# Editing a minibinder against a bacterial ABM domain protein

This site on a bacterial ABM domain-containing protein mixes two kinds of chemistry. Its helices present nonpolar side chains, which are best shielded from water, right beside charged ones, which need water or a polar partner. A binder has to cover the first kind while accommodating the second. The structures and all effects on binding described here are computed predictions, not measurements.

Target sequence: MTTLFVRHEVSDYTSWRKIYDAFHQVQKANGVTAEAVYRATDNPNDITVTHEFATLEAAQAFSKLEELKAAMSKGGVLGTPTVWFANKT

Starting minibinder, 81 residues: GKVSFEVVAKNVEEMIEKVKEEREKYKNDPSAYKQISVLISLIKIFHDEEKAIFTLPDRESGKTYIATVDFGKGELVFREV

The two are predicted to dock like this:
């Protein structure tokens, strides 16, 4: 089980969350088995998202989707996201 | 045959409803059903654009679908490549 972590700041959380929620079917179709959204305690617009996958290959493929990049832009993601992968133990 | 449909709608809400109706015709085709569901999500996200082309590969089946959408005219074509 591999988790994709994506951290980025957003311009407006409510607007970002609407786009995030609308992306649900794309997540499901691309192998996301669980997700969570975290808002940093010292900056509620500093967002970390987790997506769980059965394999690293699925996580890597999802992270490269053009639709994901386009949706982040629509959602008011600022700057370049920080992305990393880890296995759950 | 290959999966194909067209929709003409007066607005985005009607386009989504008509795409949902088309999806039900493919309830026994999991690949098409899943990728039409992806299309519905993309319409909801990108409906304020003038036009869009979505390339929708399904890794499980190896099939690829293309959706061409003209939001200004309310026209949508979905087809298996």
């Amino acid at each position: 089980m591999t988790t994709l972590f994506v951290r980025h700041e957003v311009s407006d959380y409510t607007s970002w969350r609407k786009i995030y929620d609308a992306f649900h079917q794309v997540q499901k179709a691309n192998g996301v088995t669980a997700e969570a959204v975290y808002r940093a305690t010292d900056n509620p617009n500093d967002i970390t998202v987790t997506h769980e996958f059965a394999t690293l290959e699925a996580a890597q493929a999802f992270s490269k989707l053009e639709e994901l990049k386009a949706a982040m832009s629509k959602g008011g993601v600022l700057g370049t996201p920080t992305v990393w992968f880890a296995n759950k133990t | 045959g290959k999966v194909s449909f067209e929709v003409v709608a007066k607005n985005v809400e009607e386009m989504i409803e008509k795409v949902k109706e088309e999806r039900e015709k493919y309830k026994n085709d999991p690949s098409a059903y899943k990728q039409i569901s992806v299309l519905i999500s993309l319409i909801k996200i990108f409906h304020d654009e003038e036009k869009a082309i979505f390339t929708l590969p399904d890794r499980e089946s190896g099939k690829t679908y293309i959706a061409t959408v003209d939001f200004g005219k309310g026209e949508l074509v979905f087809r298996e490549v």

The binder meets the target mainly through its second helix. There, K34, S37 and V38 rest against target A29, Q25 and V26 respectively, and S41 hydrogen-bonds to the backbone of target A22. Binder L42, I45 and F46 form a nonpolar patch, and D48 and E49, in the following loop, make salt bridges with target K74.

Each variant is made from the best design so far, called the parent. All edits are to the binder.

1. What does V8T do in the first strand? It gives a better predicted binder, which becomes the parent. Threonine keeps the branched shape of valine while exchanging a methyl group for a hydroxyl. Neither residue has a lasting contact with the target, so the contacts do not explain the gain.

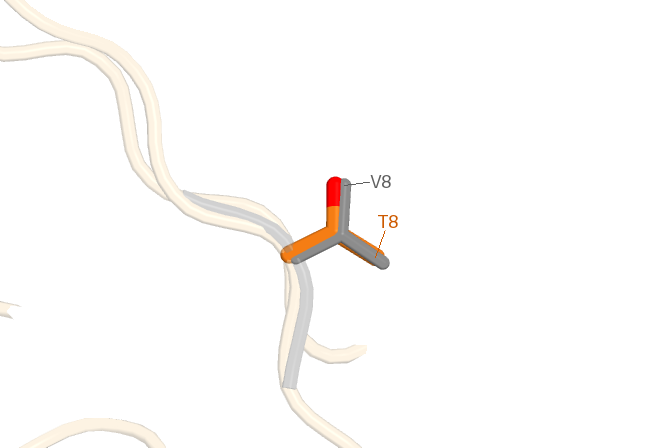
The V8T edit, with the old side chain in gray and the new one in orange; target residues, blue in close-ups, are too distant to appear here. These views use one predicted model apiece and draw its polar contacts as dashes; a bond that most other predictions lack is treated as absent in the text.

2. How does a charge reversal in a loop, R59E, affect the design? Predicted affinity is lower, and R59 stays. The arginine has no consistent target partner in the parent, yet with glutamate the model cannot place the binder with confidence. A longer-range electrostatic effect is possible, but no specific lost contact accounts for the result.

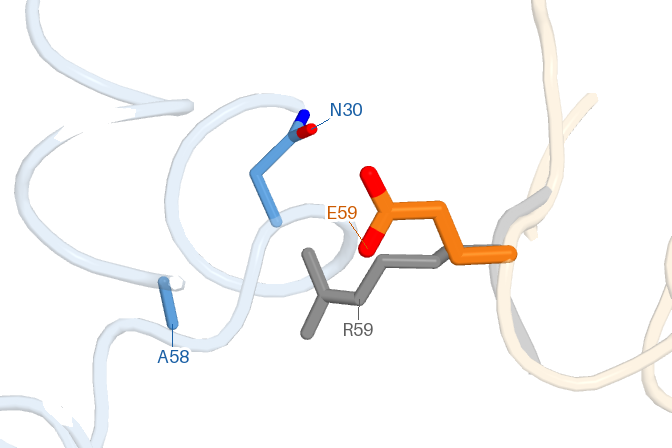
R59E laid onto the parent's pose, with target N30 and A58.

3. What happens with V38M/L42S on the second helix? This variant is expected to be a much weaker binder and is set aside. In the parent, both side chains lie against target V26, and L42 also meets target E67. The variant has no reliable binding position. Serine probably removes nonpolar cover from V26, and the longer methionine may crowd it, but the two effects cannot be separated.

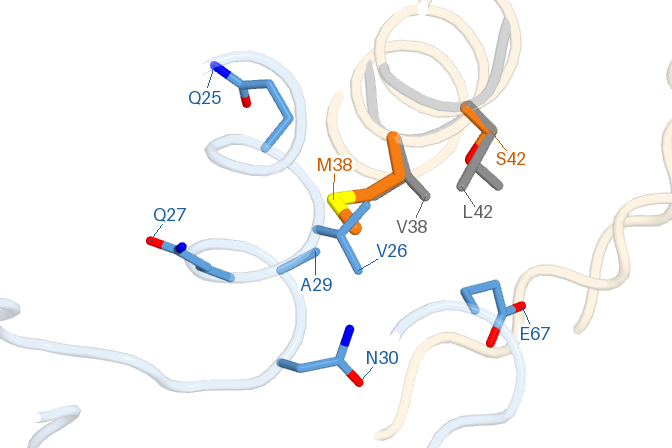
V38M/L42S laid onto the parent's pose, with target residues including V26, A29 and E67.

4. How does K34V/F46Y fare? It is a far poorer predicted binder, and neither edit is kept. Binder K34 lies against target A29, and the F46 ring against target A70 and K74; after the edits, the binder's placement is uncertain. Valine has less reach than lysine, and tyrosine adds a hydroxyl that may be costly to bury. Either could be responsible.

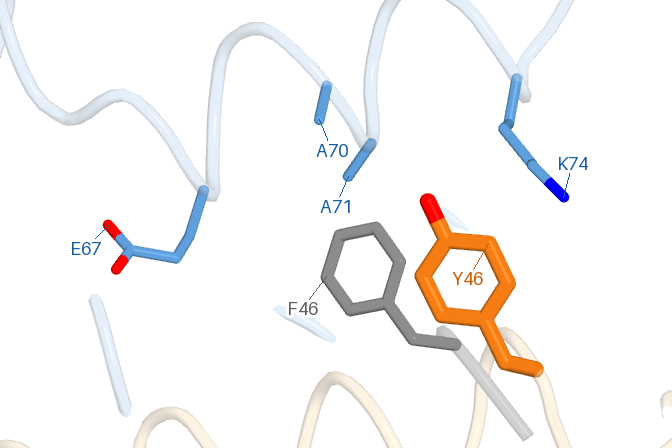
F46Y with target E67, A70, A71 and K74.

5. What comes of L42Y/E49D/T55N? Predicted affinity is higher, and all three edits pass into the parent. Each new residue takes over the old one's role: Y42 lies against target V26 and E67, D49 keeps the salt bridge to target K74, and N55 on the second strand just grazes target E67. Binder F46 also gains a contact with target A71. The helix may be seated more snugly, though no single edit can take the credit.

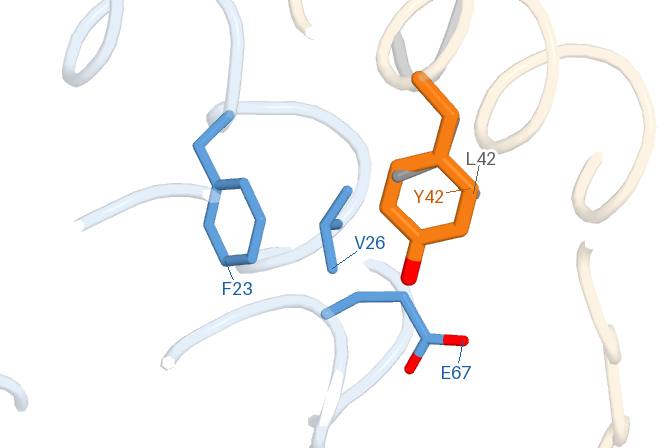
L42Y with target F23, V26 and E67.

6. What is the effect of Q35L/S41L/I45Q? The variant is much less likely to bind, by the model, and the parent stands. Binder Q35 only brushes target A29, but S41 bonds to the backbone of target A22, and I45 nestles among target I19, A22, F23, A71 and K74. No dependable complex emerges after the edits. Leucine cannot make serine's side-chain hydrogen bond, and glutamine brings a polar amide into a largely nonpolar patch, so both are plausible causes.

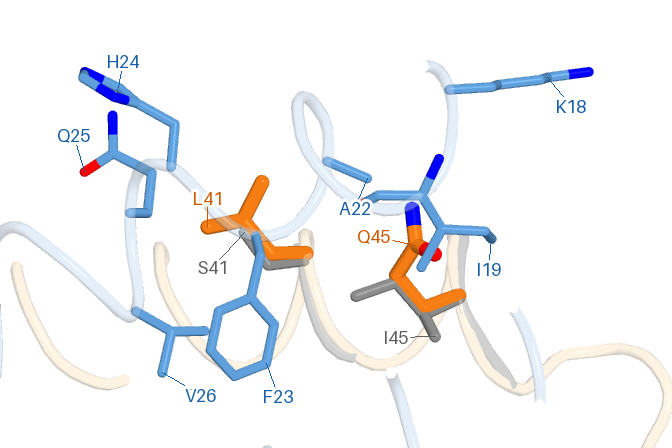
S41L/I45Q laid onto the parent's pose, with target residues including I19, A22 and F23.

7. How does Y42V/F46Y/D49Q compare with the parent? Its predicted affinity is far lower, so it is dropped. The edits alter contacts with target V26 and E67 at position 42, with target A70, A71 and K74 at 46, and with K74 again at 49. The model no longer settles on a binding position. Reduced nonpolar cover, an added ring hydroxyl and the loss of a negative charge could each contribute.

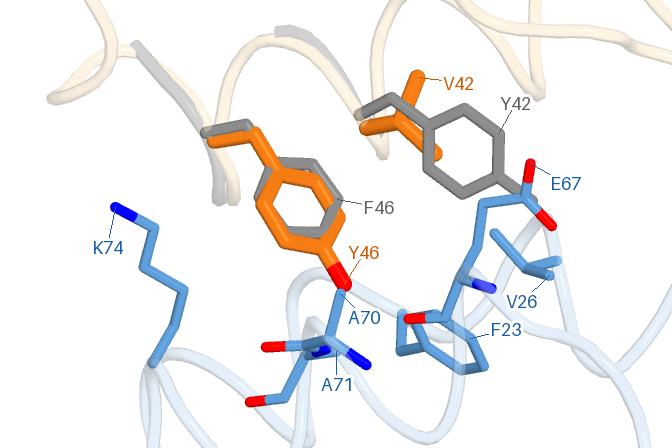
Y42V/F46Y laid onto the parent's pose, with target residues including V26, E67, A70 and K74.

8. What does S41T/K44M/I45E do? It makes a much poorer predicted binder and is not carried forward. Binder S41 hydrogen-bonds to target A22, K44 skims the same residue, and I45 covers the patch around target I19 and F23. The variant's own contacts are too uncertain to read. Burying a glutamate in that patch is probably expensive, although threonine's extra methyl group or the loss of the lysine may also matter.

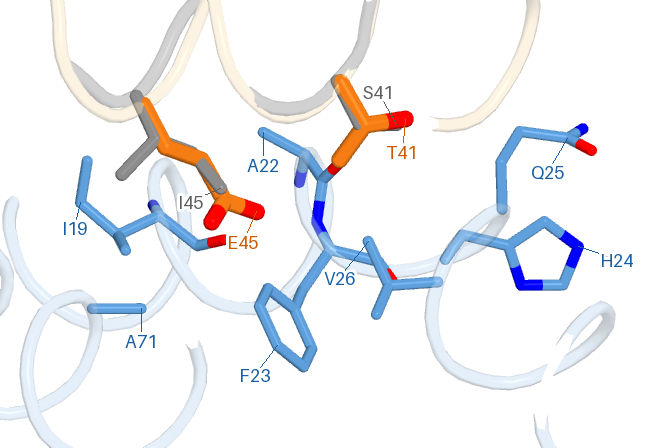
S41T/I45E laid onto the parent's pose, with target residues including I19, A22, F23 and A71.

9. And what of Y42A/I45R/D49T? Binding is expected to be much weaker, and the parent is retained. The edits replace the ring against target V26 and E67, the isoleucine against target I19, A22 and F23, and an acid paired with target K74. No well-defined complex results. Glutamine, glutamate and arginine at binder position 45 have all accompanied large losses, which suggests a need for a nonpolar side chain, though each comes with other edits.

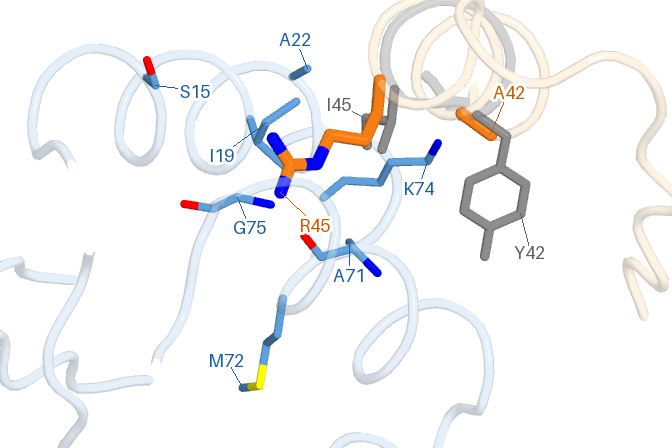
Y42A/I45R laid onto the parent's pose, with target residues including I19, A22, A71 and K74.

10. What follows from N11T/I53T? The variant is more likely to bind, by the model, and becomes the parent. Binder position 11 lies in a loop and position 53 on the second strand, and neither holds a steady contact with the target before or after. The contacts leave this gain unexplained; an effect on the binder's own fold is one possibility.

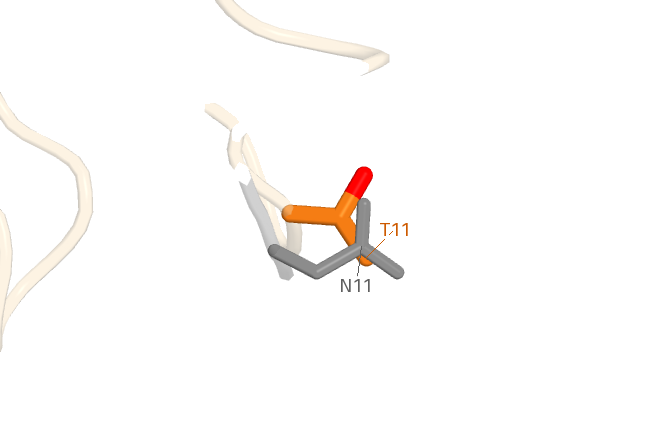
N11T, with no target residue near enough to be drawn.

11. How does the design respond to Q35R/S41N/F54A? Predicted affinity falls sharply, and the edits are discarded. Binder Q35 and F54 make only glancing contact with target A29 and E67 respectively, while S41 bonds to the backbone of target A22. The variant cannot be placed reliably. Asparagine can form hydrogen bonds but may be too long for this spot, and removing the F54 ring could disturb the binder's own packing.

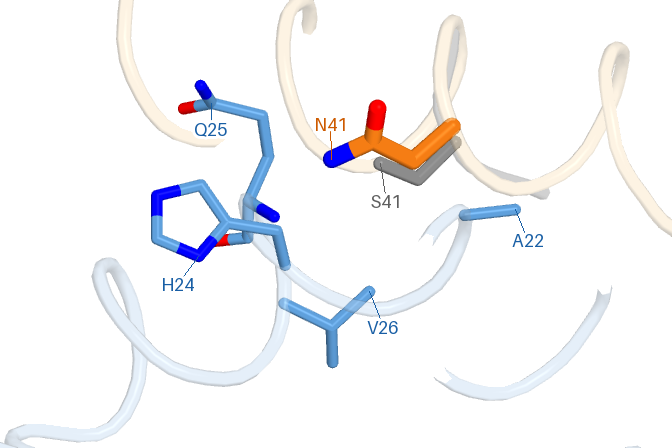
S41N laid onto the parent's pose, with target A22, H24, Q25 and V26.

12. What does V38A do by itself? It yields a far poorer predicted binder, so the parent is unchanged. Binder V38 rests against target V26, and with alanine the arrangement of the complex becomes uncertain. Here the loss belongs to a single edit. In this parent, which has Y42 one helical turn away, valine's two methyl groups seem to help seat the helix.

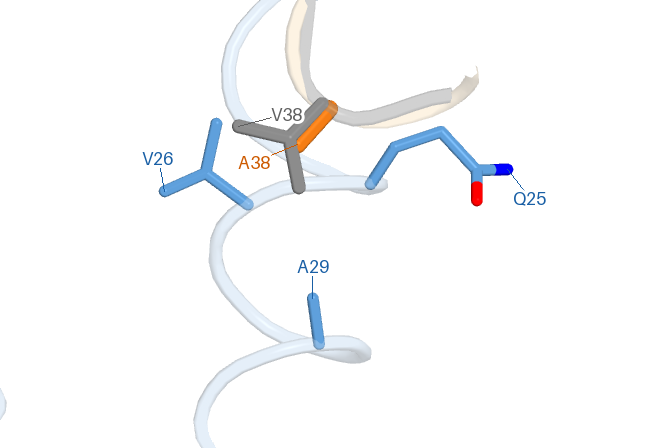
V38A laid onto the parent's pose, with target Q25, V26 and A29.

13. What about V38A/Y42L/D49E? This combination is expected to be a stronger binder and becomes the parent, with positions 42 and 49 back at their starting residues. A38 still meets target V26, L42 meets target V26 and E67, and E49 pairs with target K74. Elsewhere, binder N55 gains a backbone hydrogen bond to target E67 and binder R59 gains contact with target A61, while binder I45 loses touch with target A71 and K74. The same V38A that is so costly alone is thus accommodated in new company. Perhaps alanine and leucine together let the binder settle differently, although D49E may contribute too.

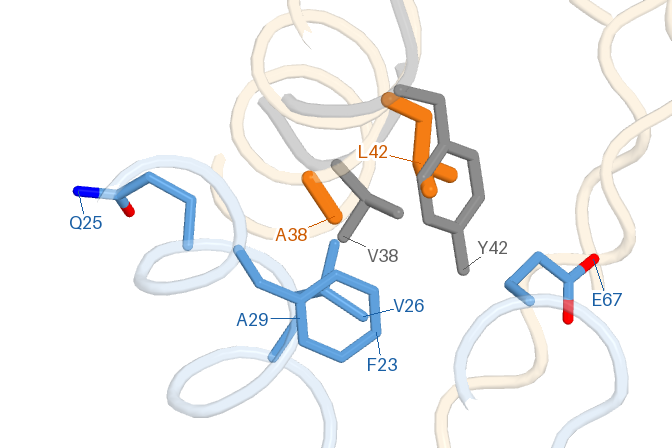
V38A/Y42L with target F23, Q25, V26, A29 and E67.

14. Where does D48W/N55K/R59Y lead? Predicted affinity is much lower, and none of the edits is kept. Binder D48 forms a salt bridge with target K74, which W48 scarcely reaches. K55 retains the backbone hydrogen bond to target E67, and Y59 lies against target E57, A58 and A61, as R59 does in the parent. Binder P57 even gains a contact with target L65. The lost salt bridge is the most visible suspect, but removing the arginine's charge near target E57 could also count.

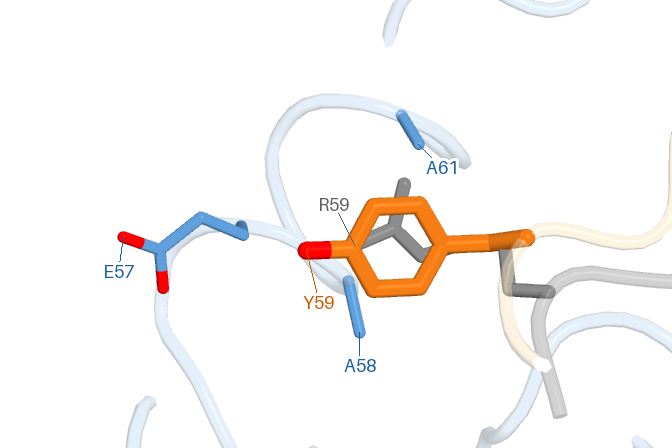
R59Y with target E57, A58 and A61.

15. What is the result of S37N/F46M/F54Y? By the model, the variant is far less likely to bind, and the parent remains. Binder S37 sits against target Q25, F46 covers target A70, A71 and K74, and F54 lightly touches target E67. With the edits, no binding position is convincing. Flexible methionine may cover the two alanines less well than a flat ring, but the other edits cannot be ruled out.

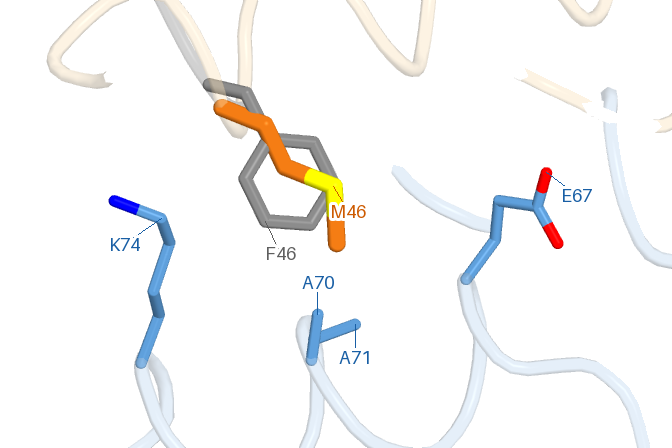
F46M with target E67, A70, A71 and K74.

16. How does T53H/N55Y play out on the second strand? It is expected to be a much weaker binder and is set aside. Binder position 53 grazes target E67 with either side chain, and Y55 keeps the backbone hydrogen bond to that residue, so the contacts do not explain the loss. The bulkier side chains may suit this strand poorly, even with the backbone bond intact.

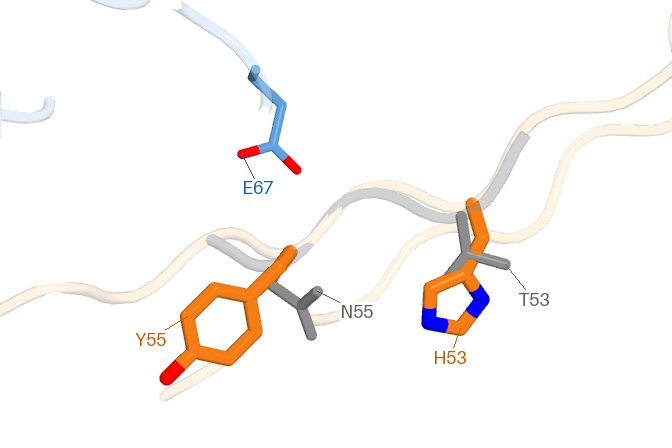
T53H/N55Y with target E67.

17. What does F46Y do alone? Predicted affinity is far lower, and F46 stays. The phenylalanine lies against target A70, A71 and K74, whereas the tyrosine variant has no trustworthy placement. The only difference is a hydroxyl, which probably lacks room or a hydrogen-bond partner on this surface. The same edit could account for the losses in variants 4 and 7, although that does not show their other edits to be harmless.

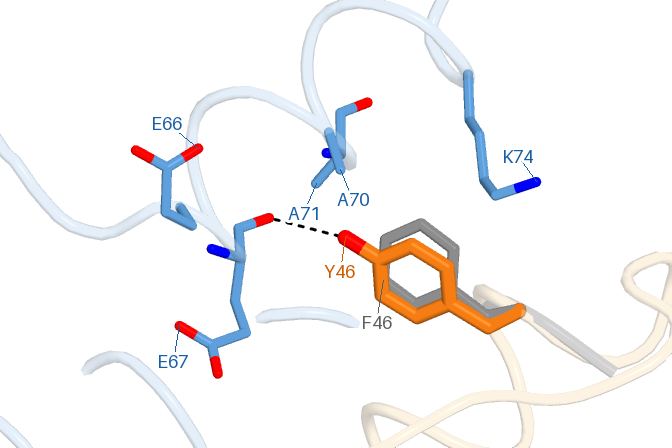
F46Y with target E66, E67, A70, A71 and K74.

The best design overall is variant 13, which differs from the start by V8T/N11T/V38A/I53T/T55N. It is a far better predicted binder than the starting design, and its interface is modelled with confidence.

Final sequence: GKVSFEVTAKTVEEMIEKVKEEREKYKNDPSAYKQISALISLIKIFHDEEKATFNLPDRESGKTYIATVDFGKGELVFREV

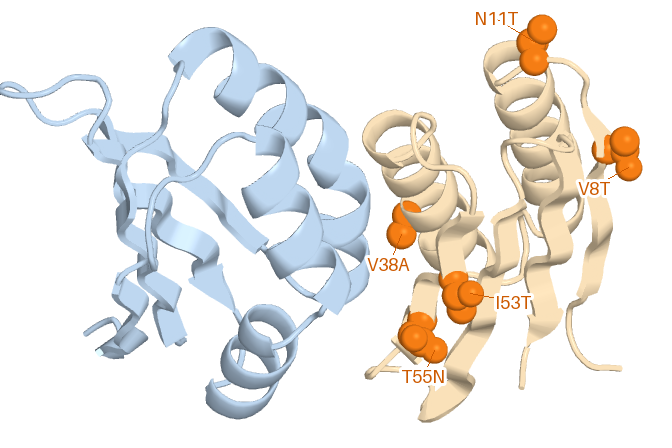
The whole final complex, with the target in pale blue, the binder in pale orange and the side chains that differ from the start as orange spheres.

Against this target, the predictions favor a helix with a nonpolar center: binder I45 against target I19, A22 and F23, binder F46 against target A70, A71 and K74, and binder L42 against target V26 and E67. Binder positions 38 and 42 share target V26 and are best chosen together, since A38 is favored alongside L42 and E49 but not alongside Y42 and D49.

Around that center, the favored design keeps a small hydrogen-bond donor, S41, for the backbone of target A22, and acids at 48 and 49 for target K74. Both aspartate and glutamate at 49 appear in improved variants. At the edges, binder K34 and S37 meet target A29 and Q25, N55 makes a backbone hydrogen bond to target E67, and R59 lies along target E57, A58 and A61.

Single edits argue against tyrosine at binder position 46 and glutamate at 59. With less certainty, because the edits come in groups, the predictions also disfavor polar or charged residues at 45, larger residues at 41, small ones at 42, the loss of either acid, and bulky rings at 53 and 55 together.